# Side-chain changes in an antibody Fv against TonB

A site built from helix, strand and loop poses a mixed chemical problem: a binder must cover hydrophobic side chains while satisfying the charged and polar groups between them. The target here is the energy transducer TonB from Parashewanella hymeniacidonis. All structures are computed models, and all binding outcomes are predictions drawn from them.

Target: MPINAAGKFNQYWITEKDQQNTILTLKQRNLLQKHSVKVVATYLVDSNGNVYDVKITESNGEGLFAEKVKLSLQRRVYKPAKTNPNRQPVYNRSQAEFAINKK

Starting Fv: VH: EVQLVESGGGVVQPGGSLRLSCVASGFTFRNSGMNWVRQAPGKGLEWVAFVLFKDGFEYYAESVRGRFTISRDDSKNTVFLQMDSLRPEDTAIYYCAKTEVKGFFFFDNIVLDHWGQGTLVTVSS VL: QSALTQPASVSGSPGQSITISCTGTSSDIGGYSDVSWYRQHPGEAPKAIIFDDSRRLSGISNRFSGSKFGNTASLTISGLQAEDEADYYCAAYLGFGRWLFGGGTKVTVL

Computed backbone of the complex, before any changes:
Amino acid sequence: MPINAAGKFNQYWITEKDQQNTILTLKQRNLLQKHSVKVVATYLVDSNGNVYDVKITESNGEGLFAEKVKLSLQRRVYKPAKTNPNRQPVYNRSQAEFAINKK
Amino acid sequence: EVQLVESGGGVVQPGGSLRLSCVASGFTFRNSGMNWVRQAPGKGLEWVAFVLFKDGFEYYAESVRGRFTISRDDSKNTVFLQMDSLRPEDTAIYYCAKTEVKGFFFFDNIVLDHWGQGTLVTVSS
Amino acid sequence: QSALTQPASVSGSPGQSITISCTGTSSDIGGYSDVSWYRQHPGEAPKAIIFDDSRRLSGISNRFSGSKFGNTASLTISGLQAEDEADYYCAAYLGFGRWLFGGGTKVTVL
């Protein structure tokens, strides 16, 4: 049964791969010209280190970044920490931060 | 071995300007976020400014916004802090510190993992 | 904008355990902010000792442990030694490269 690790997620799972699509749409680039964007998501890491049940819980991105964050988290790969030999499934939160160079 | 070496501190009158430099070695500079953190004599640490590794998003503490400018030159492995309109309360040791940034837009597990020795700035009336 | 709240000082005898608290709000420690801890010996630059609330940096003794509960993070030093006498700072990461430090705690070994 999944547990909430209460802020100790890294005692259970370690990020092995975190590939991210860097291509932004015109709408995304236009919003980032106005302000930076923070998106917070929650998700389940299962006993195989795969990500499920991604939910956006905070965003100032007007919905424009939700799919990018969800897809990136779904592609993330975790491996069990040495302190998690039983591969305990846990919930996690991650923060995505988007900005563009404004010169 | 990671090294950060600050320079450019000194004594200046209120309203004056100084430019601090921090030269980095022992890591891939362009992949790190760079910070300035200051410590007034006998006081605690205060974060001042940050520049992101990919051609420089800059973020500032409210206390210095509009007066300080952080920049970086990746060809010289150097981060700068231009300090204008200096006030007596800006008197501090200024540390350069780096942030490990993982992935393109996820900022998990961030820490100021290496610090320079600091450079002293004194603003005296 | 306010610094995180730490006790001004904590003392202990060699071999004892001490705990340094770091209290913030639901907007920083109680929210989704990673907490890190820094040790500063007199006349030296700060050095990171704990990150991600509870993980030690490489080379840091297992006598140091970190935890977080609610709006409070804690650093515990067990088996206190003279070399642990230093100033200790917590910091919360607020996103976009921004940091909020605690006021610092002077640890004295009696």

Numbering is sequential along each chain. Each candidate is built on, and compared with, the working design (the best so far), which stays in place unless a replacement is stated.

## 1. Heavy-chain D55N/G103I/F106W/V111P

These changes fall in CDR-H2 and CDR-H3 of the starting Fv, which has no reliable pose from which to read contacts. The candidate likely binds more tightly, by prediction, and becomes the working design.

Heavy-chain W106 packs against target E97 and hydrogen-bonds to it, including backbone to backbone. Heavy-chain N55 only grazes the target, and I103 and P111 make no lasting contact. The tryptophan plausibly anchors the loop, though its effect is not isolated.

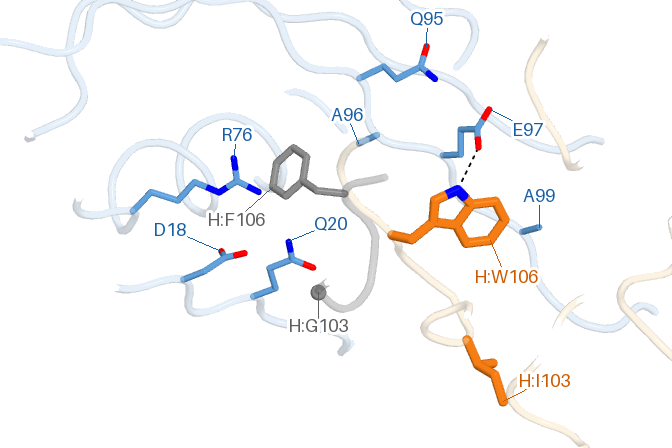
Heavy-chain F106W/G103I near target Q20, E97 and A99, with old side chains gray, new ones orange and target residues blue. Each close-up shows one of several predicted models, with close polar atoms joined by dashes; the text follows the consensus of the predictions, so the two can differ.

## 2. Heavy-chain F105L/D108R, light-chain G31R/Y93N

Heavy-chain F105 rests on target Q20 and F98, while heavy-chain D108 forms a salt bridge with target R76 and a hydrogen bond with S94. Light-chain Y93 hydrogen-bonds to target E97; light-chain G31 is uninvolved. The changes push predicted binding sharply downward.

No dependable pose remains. Placing arginine opposite target R76 probably turns attraction into repulsion, and two aromatic contacts are given up as well.

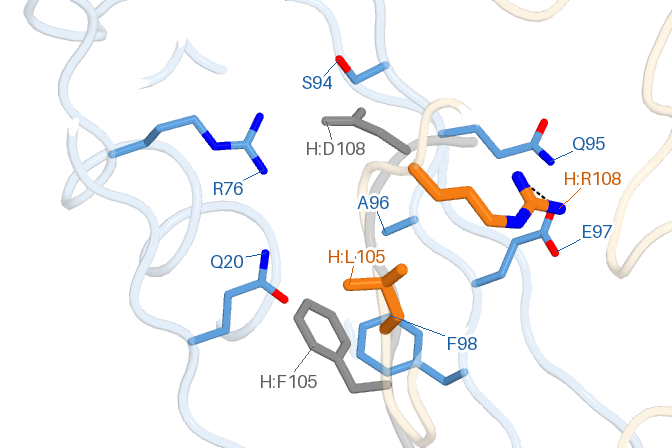
Heavy-chain F105L/D108R near target Q20, R76 and F98.

## 3. Heavy-chain F104W/W106Y, light-chain Y32M/S54Y

Heavy-chain F104 packs against target L24 and I100 and pairs with the A99 backbone; heavy-chain W106 holds target E97. Light-chain Y32 touches target V40, E58 and R93, and light-chain S54 skims target G7 to N10. Engineered into the working design, the changes loosen predicted binding.

Heavy-chain W104 retains only glancing contacts, and Y106 leaves target E97. Light-chain M32 and Y54 both find packing, but apparently too little to offset the lost CDR-H3 hydrogen bonds.

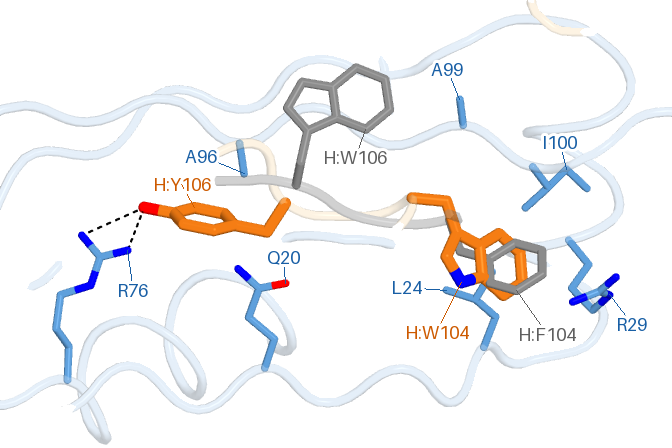
Heavy-chain F104W/W106Y near target L24, R76 and I100.

## 4. Heavy-chain K102T/D108W, light-chain S54H/G95R

Heavy-chain D108 pairs with target R76, whereas the other three residues only brush the target. The modelled interaction suffers severely.

The candidate cannot be placed with confidence. As in candidate 2, removing the carboxylate is a plausible cause, although other changes accompany it both times.

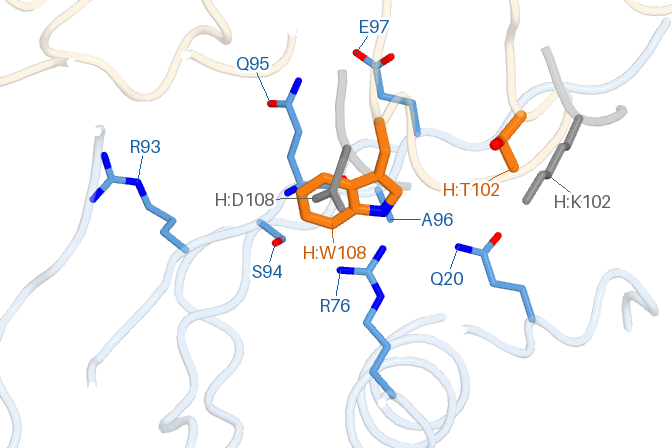
Heavy-chain D108W/K102T laid onto the earlier pose, near target Q20, R76 and S94.

## 5. Heavy-chain R30S/E58D, light-chain S33N

None of these residues, in CDR-H1, CDR-H2 and CDR-L1, contacts the target consistently. In this model, the changes appear to leave the Fv better at binding, and all are carried forward.

Light-chain N33 just reaches target K38, light-chain S54 settles against target K8, and light-chain Y32 releases target E58. These small shifts do not explain the gain.

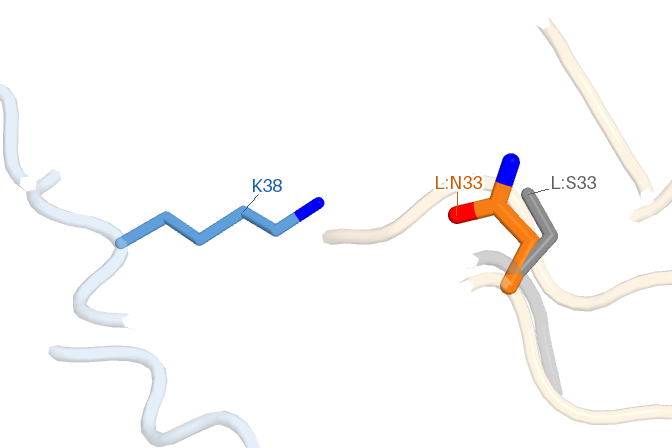
Light-chain S33N beside target K38.

## 6. Heavy-chain L52Y/F107Y

Heavy-chain L52, in CDR-H2, has no stable contact, and F107, in CDR-H3, lightly touches target Q95 and A96. The variant is predicted to bind far better and becomes the working design.

The pose shifts. Heavy-chain Y52 hydrogen-bonds to target S36 and E97. Heavy-chain Y107 lies across target K38 and Q95 to E97, bonding to E97 and the Q95 backbone. Heavy-chain K54 and N55 gain hydrogen bonds to target N101 and K102, respectively. Tyrosine probably suits this polar surface because its ring packs while its hydroxyl can donate to a carboxylate; neither change can be credited alone.

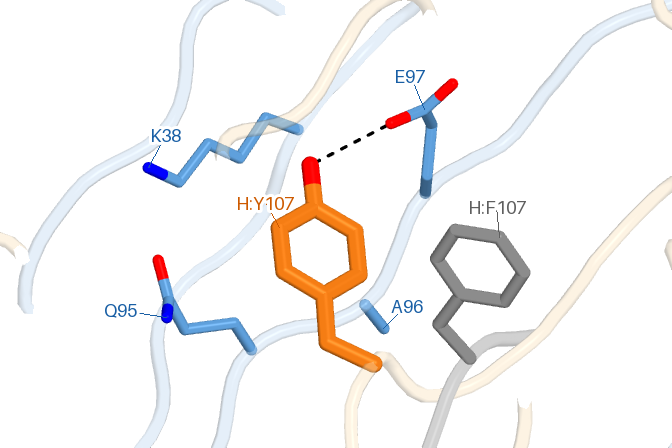
Heavy-chain F107Y beside target K38, Q95, A96 and E97.

## 7. Heavy-chain I103Y, light-chain Y32W/S54K/F96D

Heavy-chain I103 now packs against target T22 and L24 and pairs with the A99 backbone. Light-chain Y32 rests on target R93 and Q95, light-chain S54 grazes target N10, and light-chain F96 covers target S36 to K38 and E97. Binding is likely much looser, by prediction.

No reliable pose emerges. Aspartate at light-chain 96 would replace a broad ring contact with a like charge near target E97, and the larger side chains may add crowding.

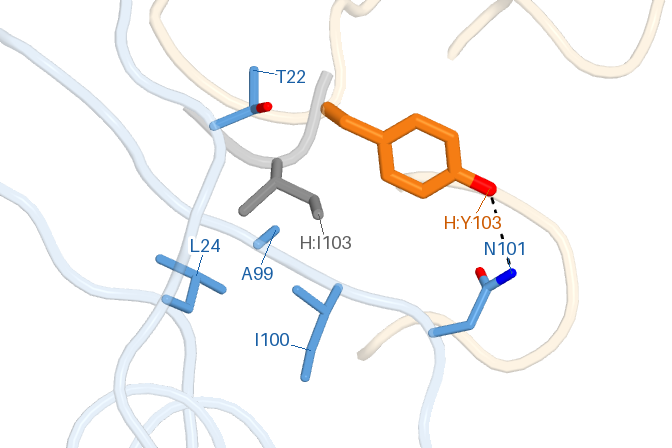
Heavy-chain I103Y near target T22, L24 and A99.

## 8. Heavy-chain F104S/Y107H

Heavy-chain F104 now sits between target helix residues K68, V69 and S72 and strand residues A96 and F98, also touching Q20. Heavy-chain Y107 spans target K38 and Q95 to E97. The pair pushes predicted binding steeply downward.

Heavy-chain S104 only hydrogen-bonds to target Q20, and H107 keeps only target E97. CDR-H2 also loses its bonds to target N101 and K102. Smaller polar side chains seem unable to replace the buried rings.

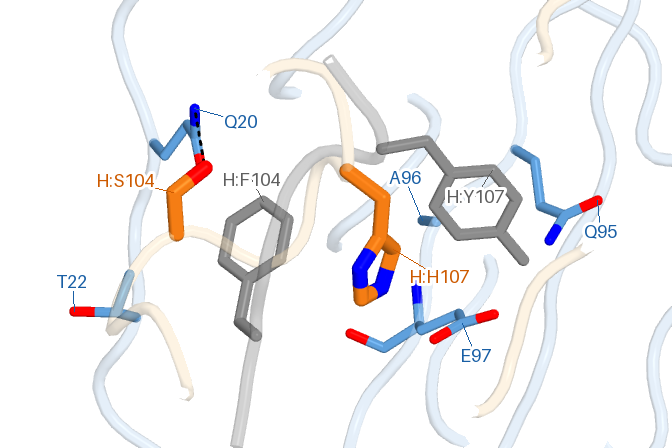
Heavy-chain F104S/Y107H near target Q20 and E97, with the old binder laid onto the new pose.

## 9. Heavy-chain F104I, light-chain Y32Q/D53L/R55Q

Heavy-chain F104 occupies the helix–strand groove, and light-chain Y32 packs against target R93 and Q95. Light-chain D53 and R55 skim target N10. Introduced into the working design, the changes greatly loosen predicted binding.

Heavy-chain I104 keeps target Q20, K68 and F98 but loses V69, S72 and A96, while light-chain Q32 hardly reaches target R93. Hydrophobicity alone may not substitute for the shape of phenylalanine.

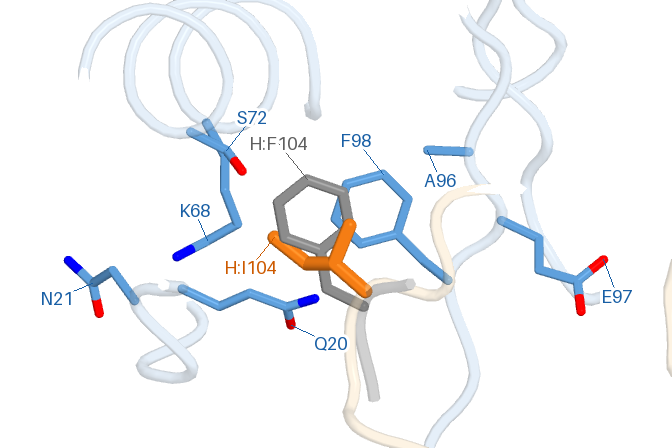
Heavy-chain F104I near target Q20, K68 and F98.

## 10. Heavy-chain F104V, light-chain S54Y

Heavy-chain F104 bridges the target's helix and strand, while light-chain S54 lies at the interface rim near target N10. The computed interaction suffers heavily.

Heavy-chain V104 packs only against target F98, and heavy-chain W106 loses its hydrogen bond to target S72. Light-chain Y54 gains packing on target N10 and I14, which apparently cannot compensate for an underfilled groove.

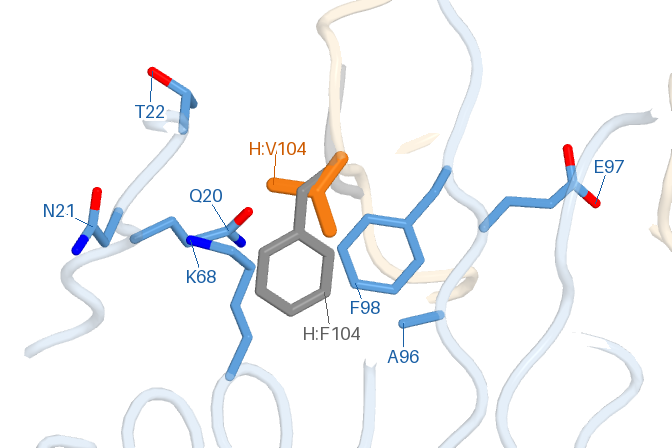
Heavy-chain F104V near target K68, A96 and F98.

## 11. Heavy-chain Y52L/F53G/K102P

Heavy-chain Y52 bonds to target S36 and E97, F53 covers target A99 to N101, and heavy-chain K102 brushes target Q20 and A99. In this model, the changes appear to leave the Fv far worse at binding.

Heavy-chain L52 keeps only target A99, and G53 and P102 make marginal contacts. Leucine lacks a hydroxyl and glycine a side chain, so the weakened CDR-H2 grip probably matters most.

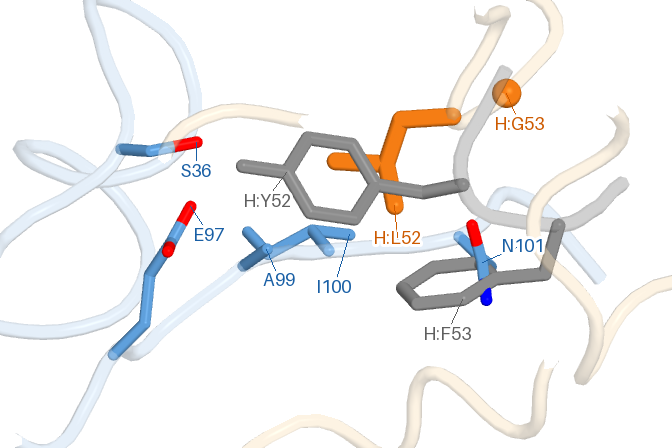
Heavy-chain Y52L/F53G near target S36, E97 and I100.

## 12. Heavy-chain Y52L/I103G/W106F/Y107F

These changes restore starting residues. Heavy-chain Y52 and Y107 bond to target E97, and I103 rests on target T22 and L24. Heavy-chain W106 packs against target V69, L73, R76 and S94 to A96, hydrogen-bonding to S72. The variant is predicted to bind much worse.

All four positions lose their hydrogen bonds. Heavy-chain F106 and F107 still pack, but over fewer residues, suggesting that the polar groups help seat the rings.

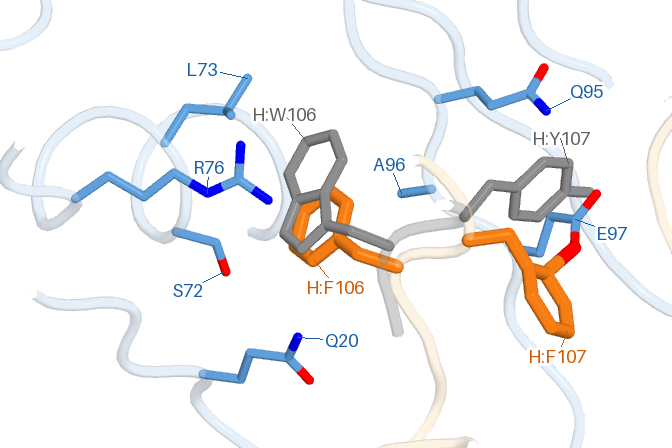
Heavy-chain W106F/Y107F near target S72, Q95 and E97.

## 13. Heavy-chain W106F, light-chain G31R

Heavy-chain W106 lies between target helix and strand, bonded to S72; light-chain G31 just touches target R93. The prediction is that binding is likely far looser.

Heavy-chain F106 keeps much of the packing but loses target S72 and R76, and heavy-chain Y52 releases target E97. Light-chain R31 forms a salt bridge with target E58 yet approaches the like-charged K38. Either the missing indole or this repulsion could contribute.

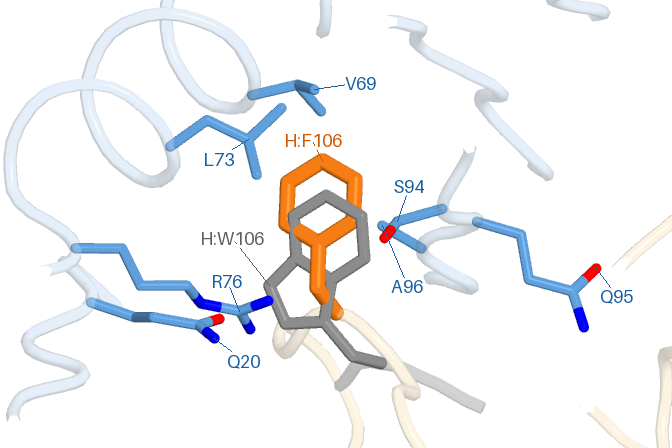
Heavy-chain W106F near target V69, L73 and R76.

## 14. Heavy-chain F53H, light-chain Y32F

Heavy-chain F53 covers target A99 to N101, and light-chain Y32 packs against target R93 and Q95. The changes push expected binding far downward.

No trustworthy pose is obtained. Histidine may be too polar beside target I100, but the contacts do not explain so large a loss from such modest changes.

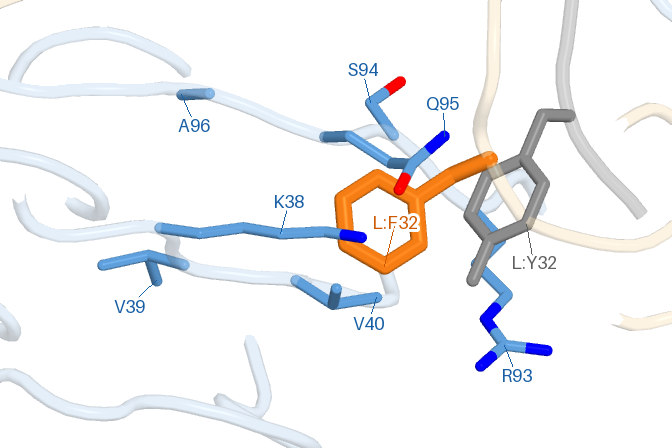
Light-chain Y32F laid onto the earlier pose, near target V40, R93 and Q95.

## 15. Heavy-chain Y52L/F53G/I103G/Y107F

Heavy-chain Y52 and Y107 share target E97, while F53 and I103 both meet target A99. Engineered into the working design, the changes loosen modelled binding drastically.

The pose shifts, and heavy-chain L52, G53 and G103 largely disengage. Heavy-chain F107 moves to target V69, S72 and L73, suggesting that a ring without its hydroxyl is less firmly held at target E97.

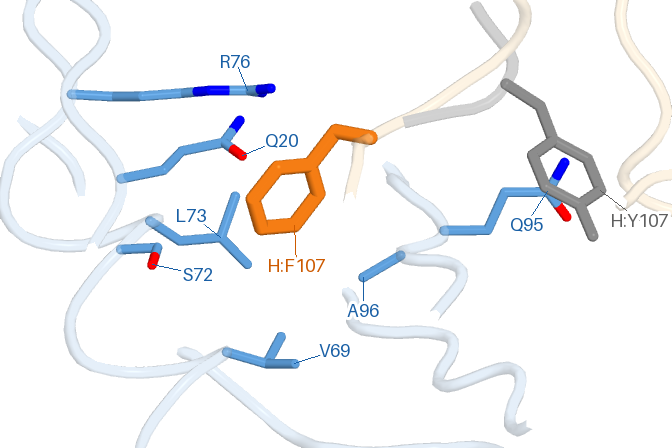
Heavy-chain Y107F near target V69, S72 and L73, with the old binder laid onto the new pose.

## 16. Heavy-chain F57S/F104V, light-chain N33Q/R55Y

Heavy-chain F57 packs against target Q33 and K102, and heavy-chain F104 fills the groove. Light-chain N33 and R55 make only light contacts, including target N10. The predicted interaction suffers badly.

The pose becomes uncertain. Removing two engaged rings is the simplest explanation, consistent with valine's reduced packing in candidate 10.

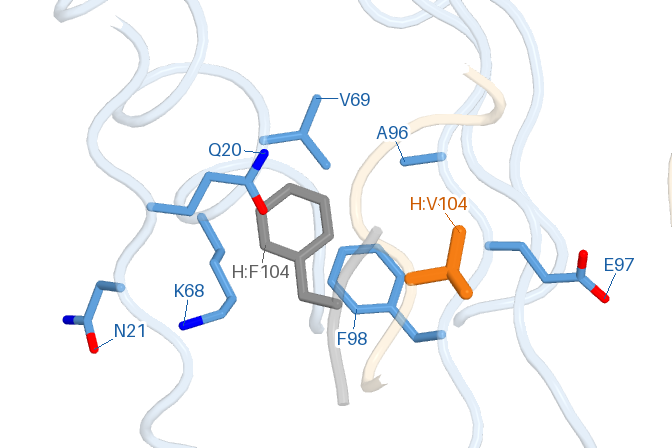
Heavy-chain F104V near target V69, A96 and F98.

## 17. Heavy-chain F53Y/W106F

Heavy-chain F53 rests on target A99 to N101, and W106 combines broad packing with a bond to target S72. In this model, the changes appear to leave the Fv much worse at binding.

Heavy-chain Y53 loses target A99. Heavy-chain F106 loses target V69, Q95 and the S72 hydrogen bond. That bond is absent in every W106F candidate, which points to the indole NH without isolating it.

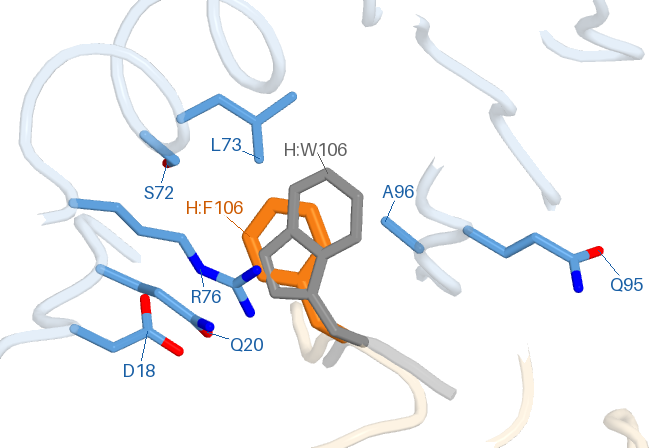
Heavy-chain W106F near target S72, L73 and R76.

## The best design and what the target favors

Candidate 6 is the best overall, with a confidently modelled interface and far better predicted binding than the start. It carries heavy-chain R30S/L52Y/D55N/E58D/G103I/F106W/F107Y/V111P and light-chain S33N.

Final Fv: VH: EVQLVESGGGVVQPGGSLRLSCVASGFTFSNSGMNWVRQAPGKGLEWVAFVYFKNGFDYYAESVRGRFTISRDDSKNTVFLQMDSLRPEDTAIYYCAKTEVKIFFWYDNIPLDHWGQGTLVTVSS VL: QSALTQPASVSGSPGQSITISCTGTSSDIGGYNDVSWYRQHPGEAPKAIIFDDSRRLSGISNRFSGSKFGNTASLTISGLQAEDEADYYCAAYLGFGRWLFGGGTKVTVL

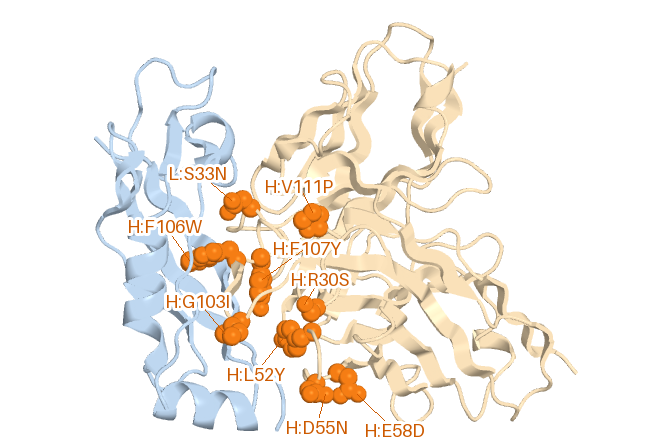
The final complex, with the target pale blue, the binder pale orange and side chains that differ from the start as orange spheres.

The predictions favor large rings in the target's helix–strand groove: phenylalanine at heavy-chain 104, against target V69 and F98, and tryptophan at heavy-chain 106, reaching target S72 and L73. They favor tyrosines around target E97, at heavy-chain 52 and 107 and light-chain 93, and an acid at heavy-chain 108 opposite target R76.

Heavy-chain I103, F53 and F57 and light-chain Y32 and F96 supply the surrounding packing. Backbone hydrogen bonds from heavy-chain 103, 105 and 107 follow target A99, E97 and Q95, respectively.

Because changes come in groups, these preferences are inferences. The predictions disfavor shrinking the groove residues, removing hydrogen-bond donors from the rings, placing like charges near target R76, E97 or K38, and trading central contacts for packing at the rim.